Changes to a minibinder against an Rrf2 family transcriptional regulator

Target, an Rrf2 family transcriptional regulator: MFSKACEYGIKACVFIAQESVNGNRVNLKQIANSINSPEAYTAKILQQLVKANVISSVKGKMGGFLMDAEHLEDIKLVNIIKAIDGDGLYHSCILGLVECDANRPCALHSRVFAIRSDLRAMLEQTSMFNLIDDLEKGLAFLKH

Starting binder: PLSASALRRIRLMLSRILRRLRKRAASGGASEELREQIERVERRRRRVIRLLRRRERREAEAAQ

Modelled complex:
């Protein structure tokens, strides 16, 4: 499925996005605690996400990590995966059509291709807004 | 560049969050931290509204 680093990266982005829309900045320690990941490992993931402009970092004592509300619809799951795994998507089985399609198509290949196509579409079209909007609506619903 | 539709959805989300935070302030007494949090969300919502107005103008101009 996803790499462990990508799983933590997605969880971190959801946490940062939720806190950001609620008017909070969050530091490394808060993020590491929220995703249950060691601080050193979390720091590496956050550095990759900042470099890719998925999240922003503000320096200083009152600094932290944030995600701008106006970018929530632009930041897709695929952007997070690329930021952490780099160009591996283009060489992976999802984008590794060169290895699958060109060489040995079979009945199972067609079924696997359809699943990969759906997964790719999901990753490309699911925005941070989609993820946190459902959570914010669900939280309001659950608090009757 | 976000569409006007996307900016309207973000505005609605921020409005729901503000309503929740203001309700909490009214029922539990507003700490200084909660007041500052509300102000930060209000600022973000105002910025989204400005972007929305600008985007709506550009889309209207493109349709002429």
């Amino acid at each position: 499925m996803f790499s462990k680093a990508c799983e933590y990266g997605i969880k971190a982005c959801v946490f940062i996005a939720q806190e950001s829309v609620n008017g909070n900045r969050v530091n490394l320690k808060q993020i590491a605690n929220s995703i249950n990941s060691p601080e050193a490992y979390t720091a590496k993931i956050l550095q990759q996400l900042v470099k890719a402009n998925v999240i922003s970092s503000v320096k200083g004592k009152m600094g932290g990590f944030l995600m701008d509300a106006e970018h929530l619809e632009d930041i897709k799951l695929v952007n997070i995966i690329k930021a952490i795994d780099g160009d591996g998507l283009y060489h992976s089985c999802i984008l590794g059509l060169v290895e699958c399609d060109a060489n040995r198509p079979c009945a199972l290949h067609s079924r696997v291709f359809a699943i990969r196509s759906d997964l790719r579409a999901m990753l490309e079209q699911t925005s941070m807004f989609n993820l946190i909007d459902d959570l914010e609506k669900g939280l309001a619903f659950l608090k009757h | 560049p976000l569409s006007a539709s996307a900016l309207r959805r973000i505005r609605l989300m921020l409005s729901r969050i503000l309503r929740r935070l203001r309700k909490r302030a009214a029922s539990g007494g507003a700490s200084e931290e909660l007041r500052e949090q509300i102000e930060r969300v209000e600022r973000r919502r105002r910025r989204v509204i400005r972007l929305l107005r600008r985007r709506e103008r550009r889309e209207a101009e493109a349709a002429q």

All structures and outcomes described here were predicted by a model, and none was measured in an experiment.

1. The first design changed the starting binder by p.Met13Trp, p.Ile17Ala, p.Arg47Ile and p.Leu51Gly, and came out far behind in the prediction. On binder helix 1, Met13 had rested against target Val21, Phe129 and Ile132, and Ile17 against target Val21, Asn22 and Glu136. On helix 2, Arg47 had formed a salt bridge with target Glu70, which binder Leu51 also touched. The variant could not be placed reliably, so crowding by tryptophan, lost packing and lost charge pairing all remained possible causes.

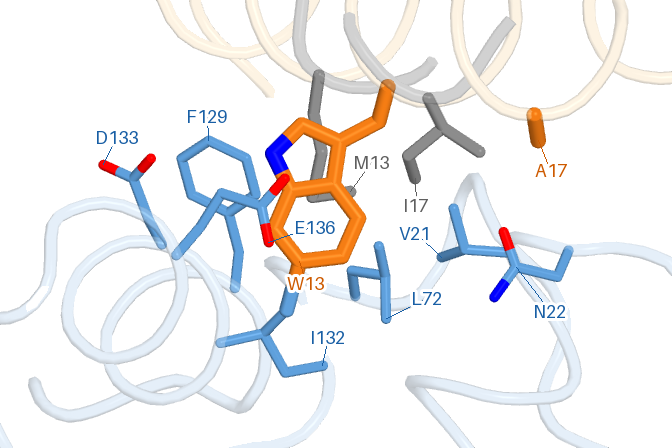
Close-up of p.Met13Trp and p.Ile17Ala, with old side chains gray, new ones orange, and target residues including Val21, Phe129 and Ile132 blue. In every panel, a dashed line is a polar contact in that particular model; the description keeps to bonds found in a majority of the models.

2. With p.Gln37Arg and p.Val41Leu, predicted binding was greatly reduced. Both helix 2 residues had met target Asn22, glutamine through a backbone hydrogen bond and valine through packing. No dependable complex emerged; larger side chains may have fitted poorly against this target loop.

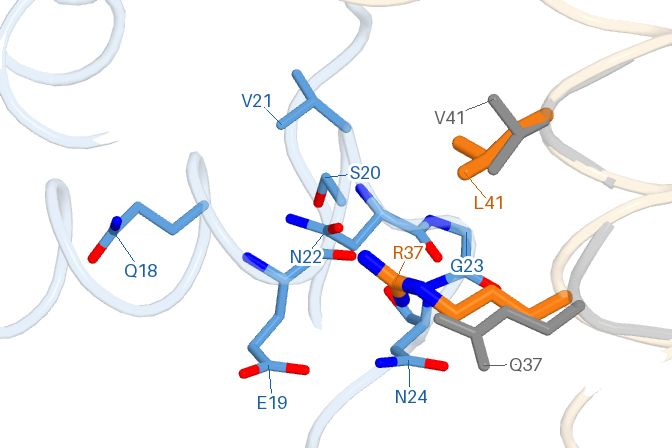
The changes p.Gln37Arg and p.Val41Leu, laid onto the incumbent's pose near target Asn22 and Gly23.

3. The pair p.Leu12Arg and p.Glu61Arg left predicted binding essentially unchanged. Neither position, on helices 1 and 2 respectively, touched the target steadily before or after, although binder Met13 gained contact with target Asp133. Extra positive charge away from the interface seemed tolerated, and the starting binder remained the incumbent.

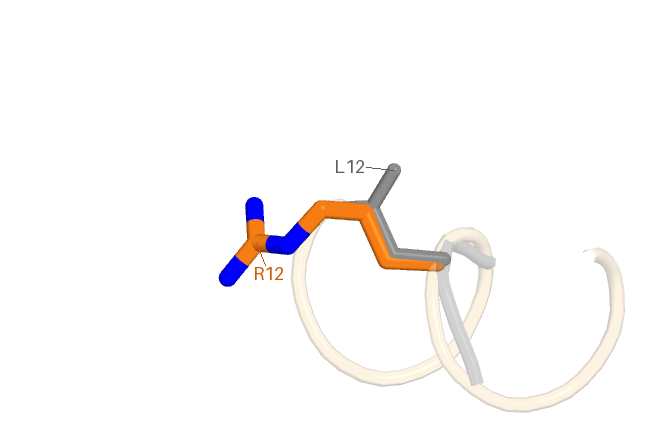
The change p.Leu12Arg, with no target residue near enough to draw.

4. Combining p.Ser5Arg, p.Gly28Glu, p.Arg40Ser and p.Arg44Gln was predicted to weaken binding sharply. Binder Ser5 and Gly28 had lacked stable partners, whereas on helix 2 Arg40 had hydrogen-bonded to the target backbone at Gly23, and Arg44 at Ser20 and Met67. Shorter side chains might have lost that reach, but the variant's placement was too uncertain to tell.

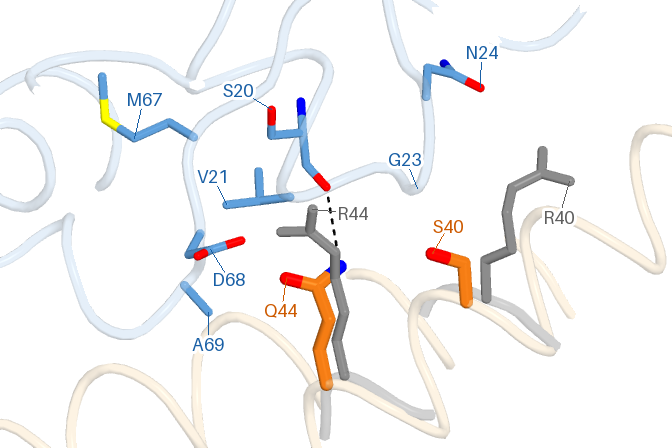
The changes p.Arg44Gln and p.Arg40Ser beside target Ser20, Gly23 and Met67.

5. A design carrying p.Leu2Val, p.Arg9Lys, p.Ile10Leu and p.Gln37Met fell far behind in the prediction, with no trustworthy binding arrangement. Binder Leu2 had lain against target Glu70, Glu73 and Asp74. Binder Arg9 had paired with target Glu73, binder Ile10 had touched target Ala69, and both had met target Phe129. Those replacements conserved chemistry but altered shape, while methionine could not reproduce the hydrogen bond of binder Gln37. Either could have mattered.

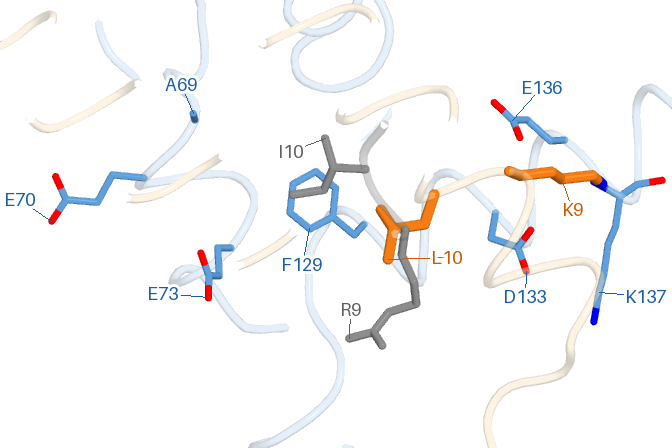
The changes p.Ile10Leu and p.Arg9Lys with target Ala69, Glu73 and Phe129.

6. Together, p.Leu2Pro and p.Met13Leu were predicted to strengthen binding, and this design became the incumbent. In the binder's N-terminal loop, Pro2 retained only target Glu70. Binder Leu13 kept target Phe129 and exchanged Val21 and Ile132 for Glu136, while binder Arg20 gained contact with target Lys143. Proline restricts the backbone and leucine is less flexible than methionine, so a lower cost of ordering was plausible, though neither change was tested alone.

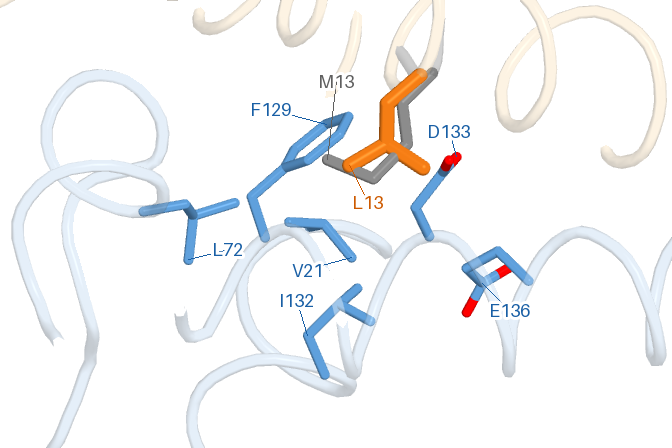
The change p.Met13Leu among target Val21, Phe129, Ile132 and Glu136.

7. Against the new incumbent, p.Arg9His and p.Ile10Met were expected to reduce affinity greatly. The model found no convincing fit. Histidine, shorter and mostly neutral, would probably lose the salt bridge to target Glu73, and methionine might not reproduce the packing of branched isoleucine against target Ala69, Glu70 and Phe129.

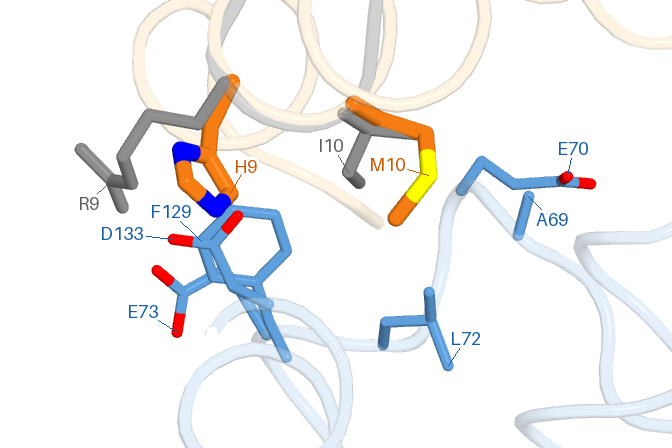
The changes p.Ile10Met and p.Arg9His, overlaid on the incumbent's pose by target Ala69, Glu73 and Phe129.

8. Predicted binding dropped steeply with p.Gln37Leu and p.Leu51Tyr, and the binder's position became uncertain. Leucine has no polar group to replace glutamine's hydrogen bond to the backbone of target Asn22. Farther along helix 2, tyrosine added bulk where binder Leu51 had met target Glu70. The two effects could not be separated.

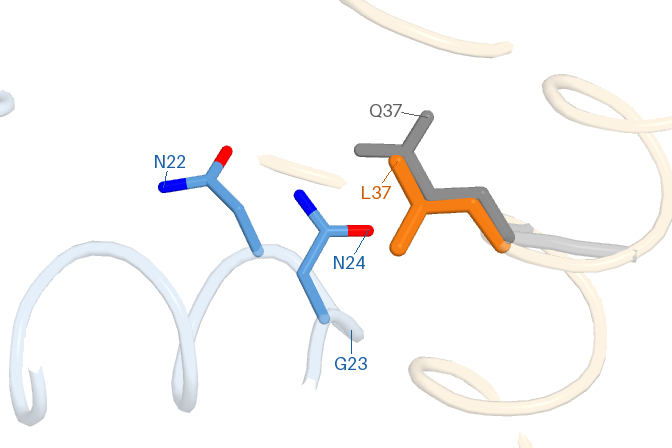
The change p.Gln37Leu, superimposed on the incumbent's pose beside target Asn22, Gly23 and Asn24.

9. The design with p.Leu12Arg and p.Arg40Phe came out behind in the prediction. Binder position 12 again had no steady partner. Binder Phe40 still lay against target Gly23 but lacked arginine's hydrogen bond to its backbone, a plausible source of the loss. Elsewhere, binder Gln37 gained packing against target Asn22 and Gly23, and binder Arg20 lost contact with target Lys143.

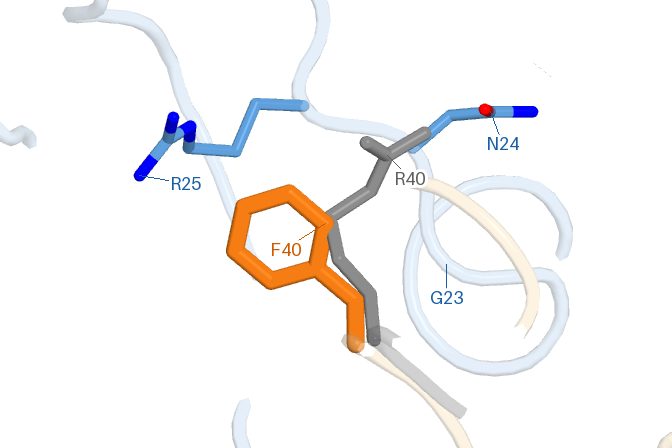
The change p.Arg40Phe next to target Gly23, Asn24 and Arg25.

10. Introducing p.Pro2Asn and p.Ile17Glu was predicted to weaken binding severely, and gave no reliable complex. Binder Pro2 had touched target Glu70, and binder Ile17 had sat against target Val21, Asn22 and Glu136. Glutamate would put a negative charge beside both a hydrophobic and an acidic side chain, a likely mismatch, although losing proline may also have contributed.

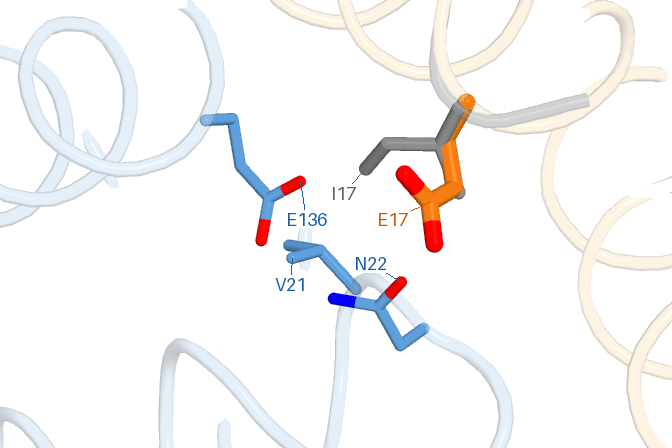
The change p.Ile17Glu, laid onto the incumbent's pose with target Val21, Asn22 and Glu136.

11. The changes p.Ile10Tyr and p.Arg20Glu greatly reduced predicted binding. No clear binding mode was found, but two explanations were reasonable. Tyrosine may have been too large for isoleucine's place between target Ala69 and Phe129, and reversing the charge of binder Arg20 would turn its salt bridge with target Glu136 into repulsion.

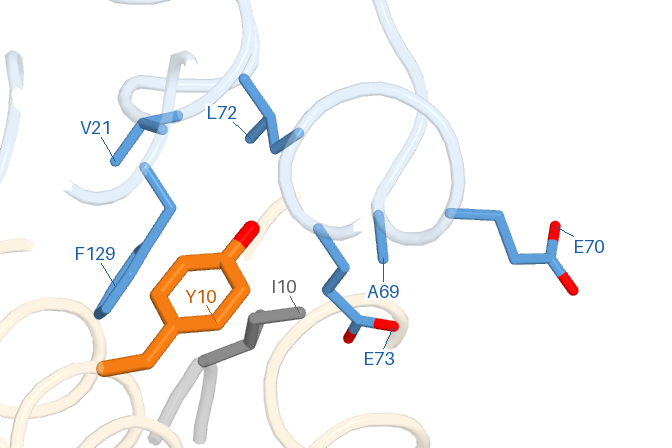
The change p.Ile10Tyr near target Ala69, Glu70 and Phe129.

12. With p.Ala6Tyr, p.Ile10Gln, p.Arg20Gln and p.Arg44Met, the design finished far behind in the prediction and had no settled placement. It enlarged a small residue facing target Glu73, made a hydrophobic packing residue polar, and removed the charge paired with target Glu136. Binder Arg44 had no lasting contact in this incumbent, making the helix 1 changes the likelier causes.

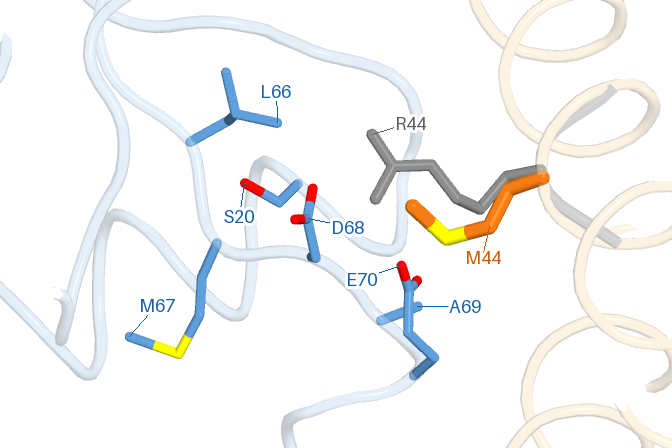
The change p.Arg44Met, overlaid on the incumbent's pose near target Ser20, Met67 and Ala69.

13. A large loss of affinity was expected from p.Pro2Thr, p.Arg9Ala, p.Leu13Trp and p.Arg20Tyr. The arginines that had paired with target Glu73 and Glu136 were gone, and tryptophan may have crowded leucine's site beside target Phe129. As in design 1, tryptophan came with other changes and an unresolved complex, so its own effect stayed unknown.

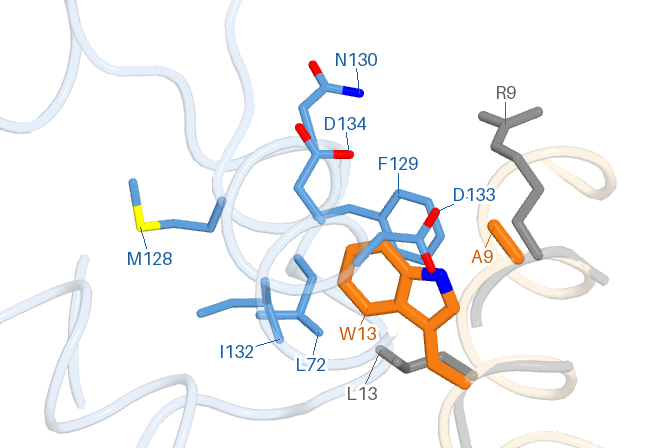
The changes p.Leu13Trp and p.Arg9Ala, set onto the incumbent's pose by target Phe129, Ile132 and Asp133.

14. On helix 2, p.Gln37Glu and p.Arg40Tyr were predicted to weaken binding greatly. The original side chains had hydrogen-bonded to the target backbone at Asn22 and Gly23. Charged glutamate cannot donate a hydrogen bond as glutamine does, and tyrosine differs from arginine in reach and geometry, which might explain why no credible fit appeared.

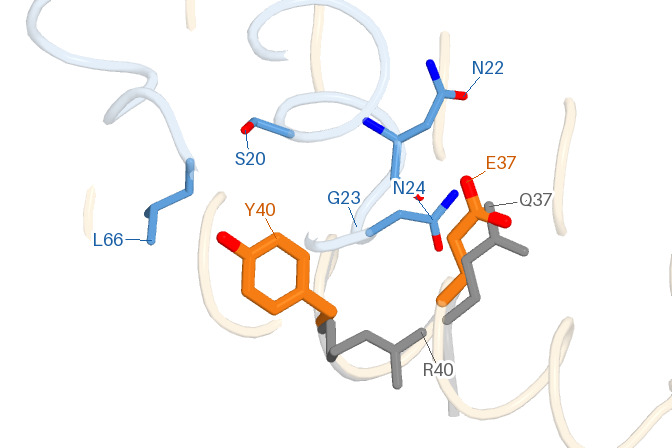
The changes p.Gln37Glu and p.Arg40Tyr, superimposed on the incumbent's pose near target Asn22 and Gly23.

15. Predicted binding was much reduced by p.Ile10Met, p.Leu13Gln, p.Lys23Arg and p.Arg44Met. Binder Lys23 and Arg44 had made no persistent contact, whereas Ile10 and Leu13 had both leaned on target Phe129. Disturbed hydrophobic packing was therefore a reasonable inference, though the variant's orientation was uncertain.

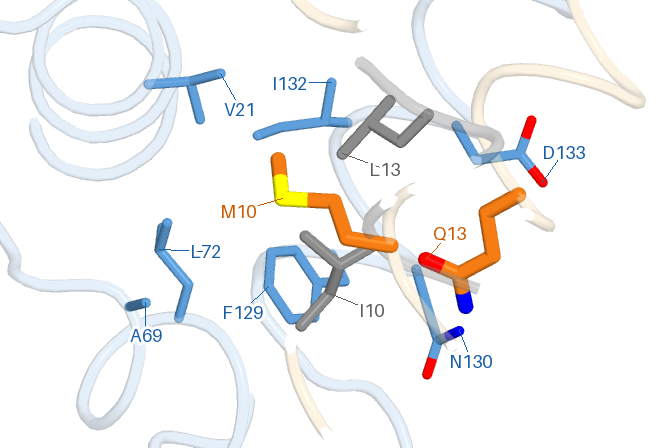
The changes p.Ile10Met and p.Leu13Gln with target Ala69, Phe129 and Ile132.

16. The combination of p.Pro2Ile and p.Arg20Asn came out far behind in the prediction. Binder Ile2 preserved the contact with target Glu70. Binder Asn20, however, only grazed target Ala140, giving up the salt bridge to target Glu136 and the packing against Lys143. Binder Arg16 also came near the similarly charged target Lys137. The contacts suggested that position 20 needed arginine's length and charge, without isolating that change.

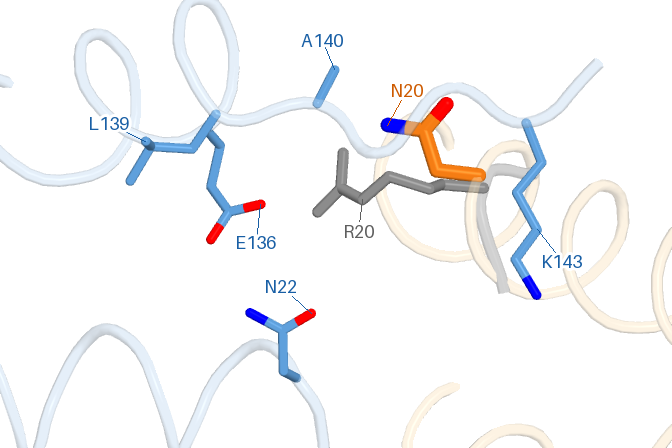
The change p.Arg20Asn beside target Glu136, Ala140 and Lys143.

17. Making p.Pro2Asn, p.Arg20Tyr, p.Arg40Asp and p.Val41Leu was expected to reduce affinity sharply. The complex could not be modelled with confidence. Target Glu136 again lost its charged partner, and short, acidic aspartate was unlikely to replace arginine's bond to the backbone of target Gly23. The other changes may have disturbed packing at target Glu70 and Asn22.

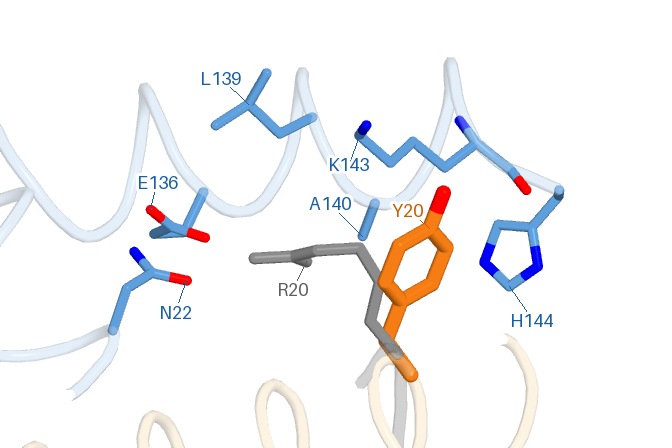
The change p.Arg20Tyr, laid onto the incumbent's pose near target Asn22, Glu136 and Lys143.

18. The design with p.Pro1Arg, p.Leu12Arg, p.Ala26Arg and p.Arg44Gln came out ahead in the prediction and became the incumbent. Binder Gln44 hydrogen-bonded to the backbone of target Ser20, where the previous incumbent's arginine had held no steady contact. Binder Arg1, like proline, only brushed target Asp74, and binder positions 12 and 26 still lacked stable partners. Either the new bond or longer-range attraction to the acidic site could have helped. The glutamine had also appeared in design 4, suggesting that its companions or the different background caused that loss.

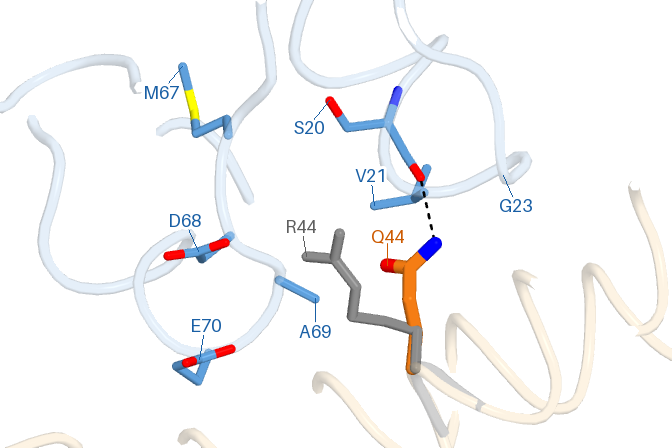
The change p.Arg44Gln with target Ser20, Val21 and Met67.

19. Predicted binding was reduced by p.Ile17Val, p.Ser27Ala, p.Arg40Phe and p.Arg55Gln. The smaller binder Val17 kept target Asn22 but lost Val21 and Glu136. Binder Phe40 again touched target Gly23 without a hydrogen bond, while positions 27 and 55 had no steady contacts either way. Binder Leu13 shifted from target Glu136 to Val21, and packing against target Glu70 passed from binder Pro2 to Arg47. Thinner packing at position 17 and the missing bond were both plausible causes.

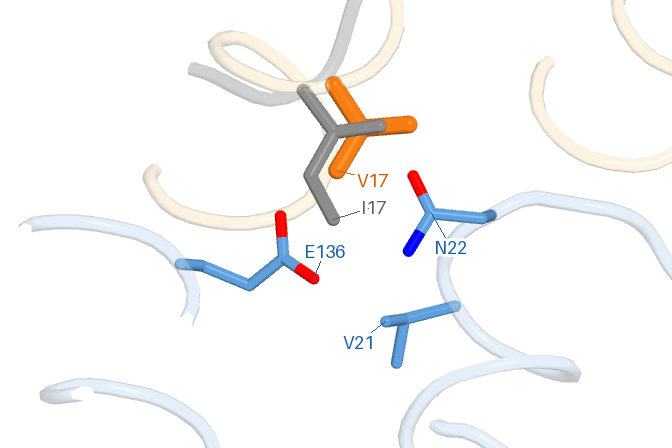
The change p.Ile17Val beside target Val21, Asn22 and Glu136.

Design 18 was the best overall and came out far ahead of the starting binder in the prediction. It carried p.Leu2Pro and p.Met13Leu from design 6, together with p.Pro1Arg, p.Leu12Arg, p.Ala26Arg and p.Arg44Gln.

Final binder: RPSASALRRIRRLLSRILRRLRKRARSGGASEELREQIERVERQRRRVIRLLRRRERREAEAAQ

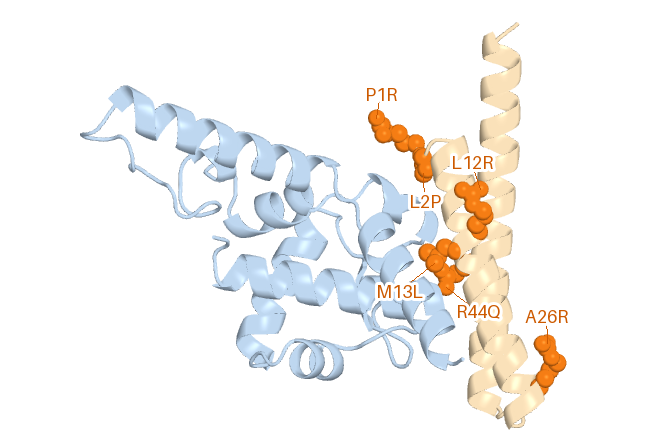
The whole final complex, with the target pale blue, the binder pale orange, and side chains that differ from the start as orange spheres.

The predictions favored a stripe of medium-sized aliphatic residues on binder helix 1, with Ile10, Leu13, Leu14 and Ile17 covering target Val21, Ala69, Phe129 and Ile132. Around it, binder Arg9, Arg16, Arg20 and Arg47 paired with target Glu73, Asp133, Glu136 and Glu70, respectively. On helix 2, they favored hydrogen-bond donors, with Gln37, Arg40 and Gln44 reaching the target backbone at Asn22, Gly23 and Ser20. Binder Pro2, Ala6, Leu7, Val41 and Leu51 completed the packing.

Because changes always came in groups, the lessons for single positions remained inferences. The predictions disfavored designs that put bulky aromatic, polar or smaller residues into the aliphatic stripe, replaced binder Arg9 or Arg20, or disturbed the backbone bonds of binder Gln37 and Arg40. Added arginine appeared acceptable at binder positions 1, 12, 26 and 61, outside the main contact surface.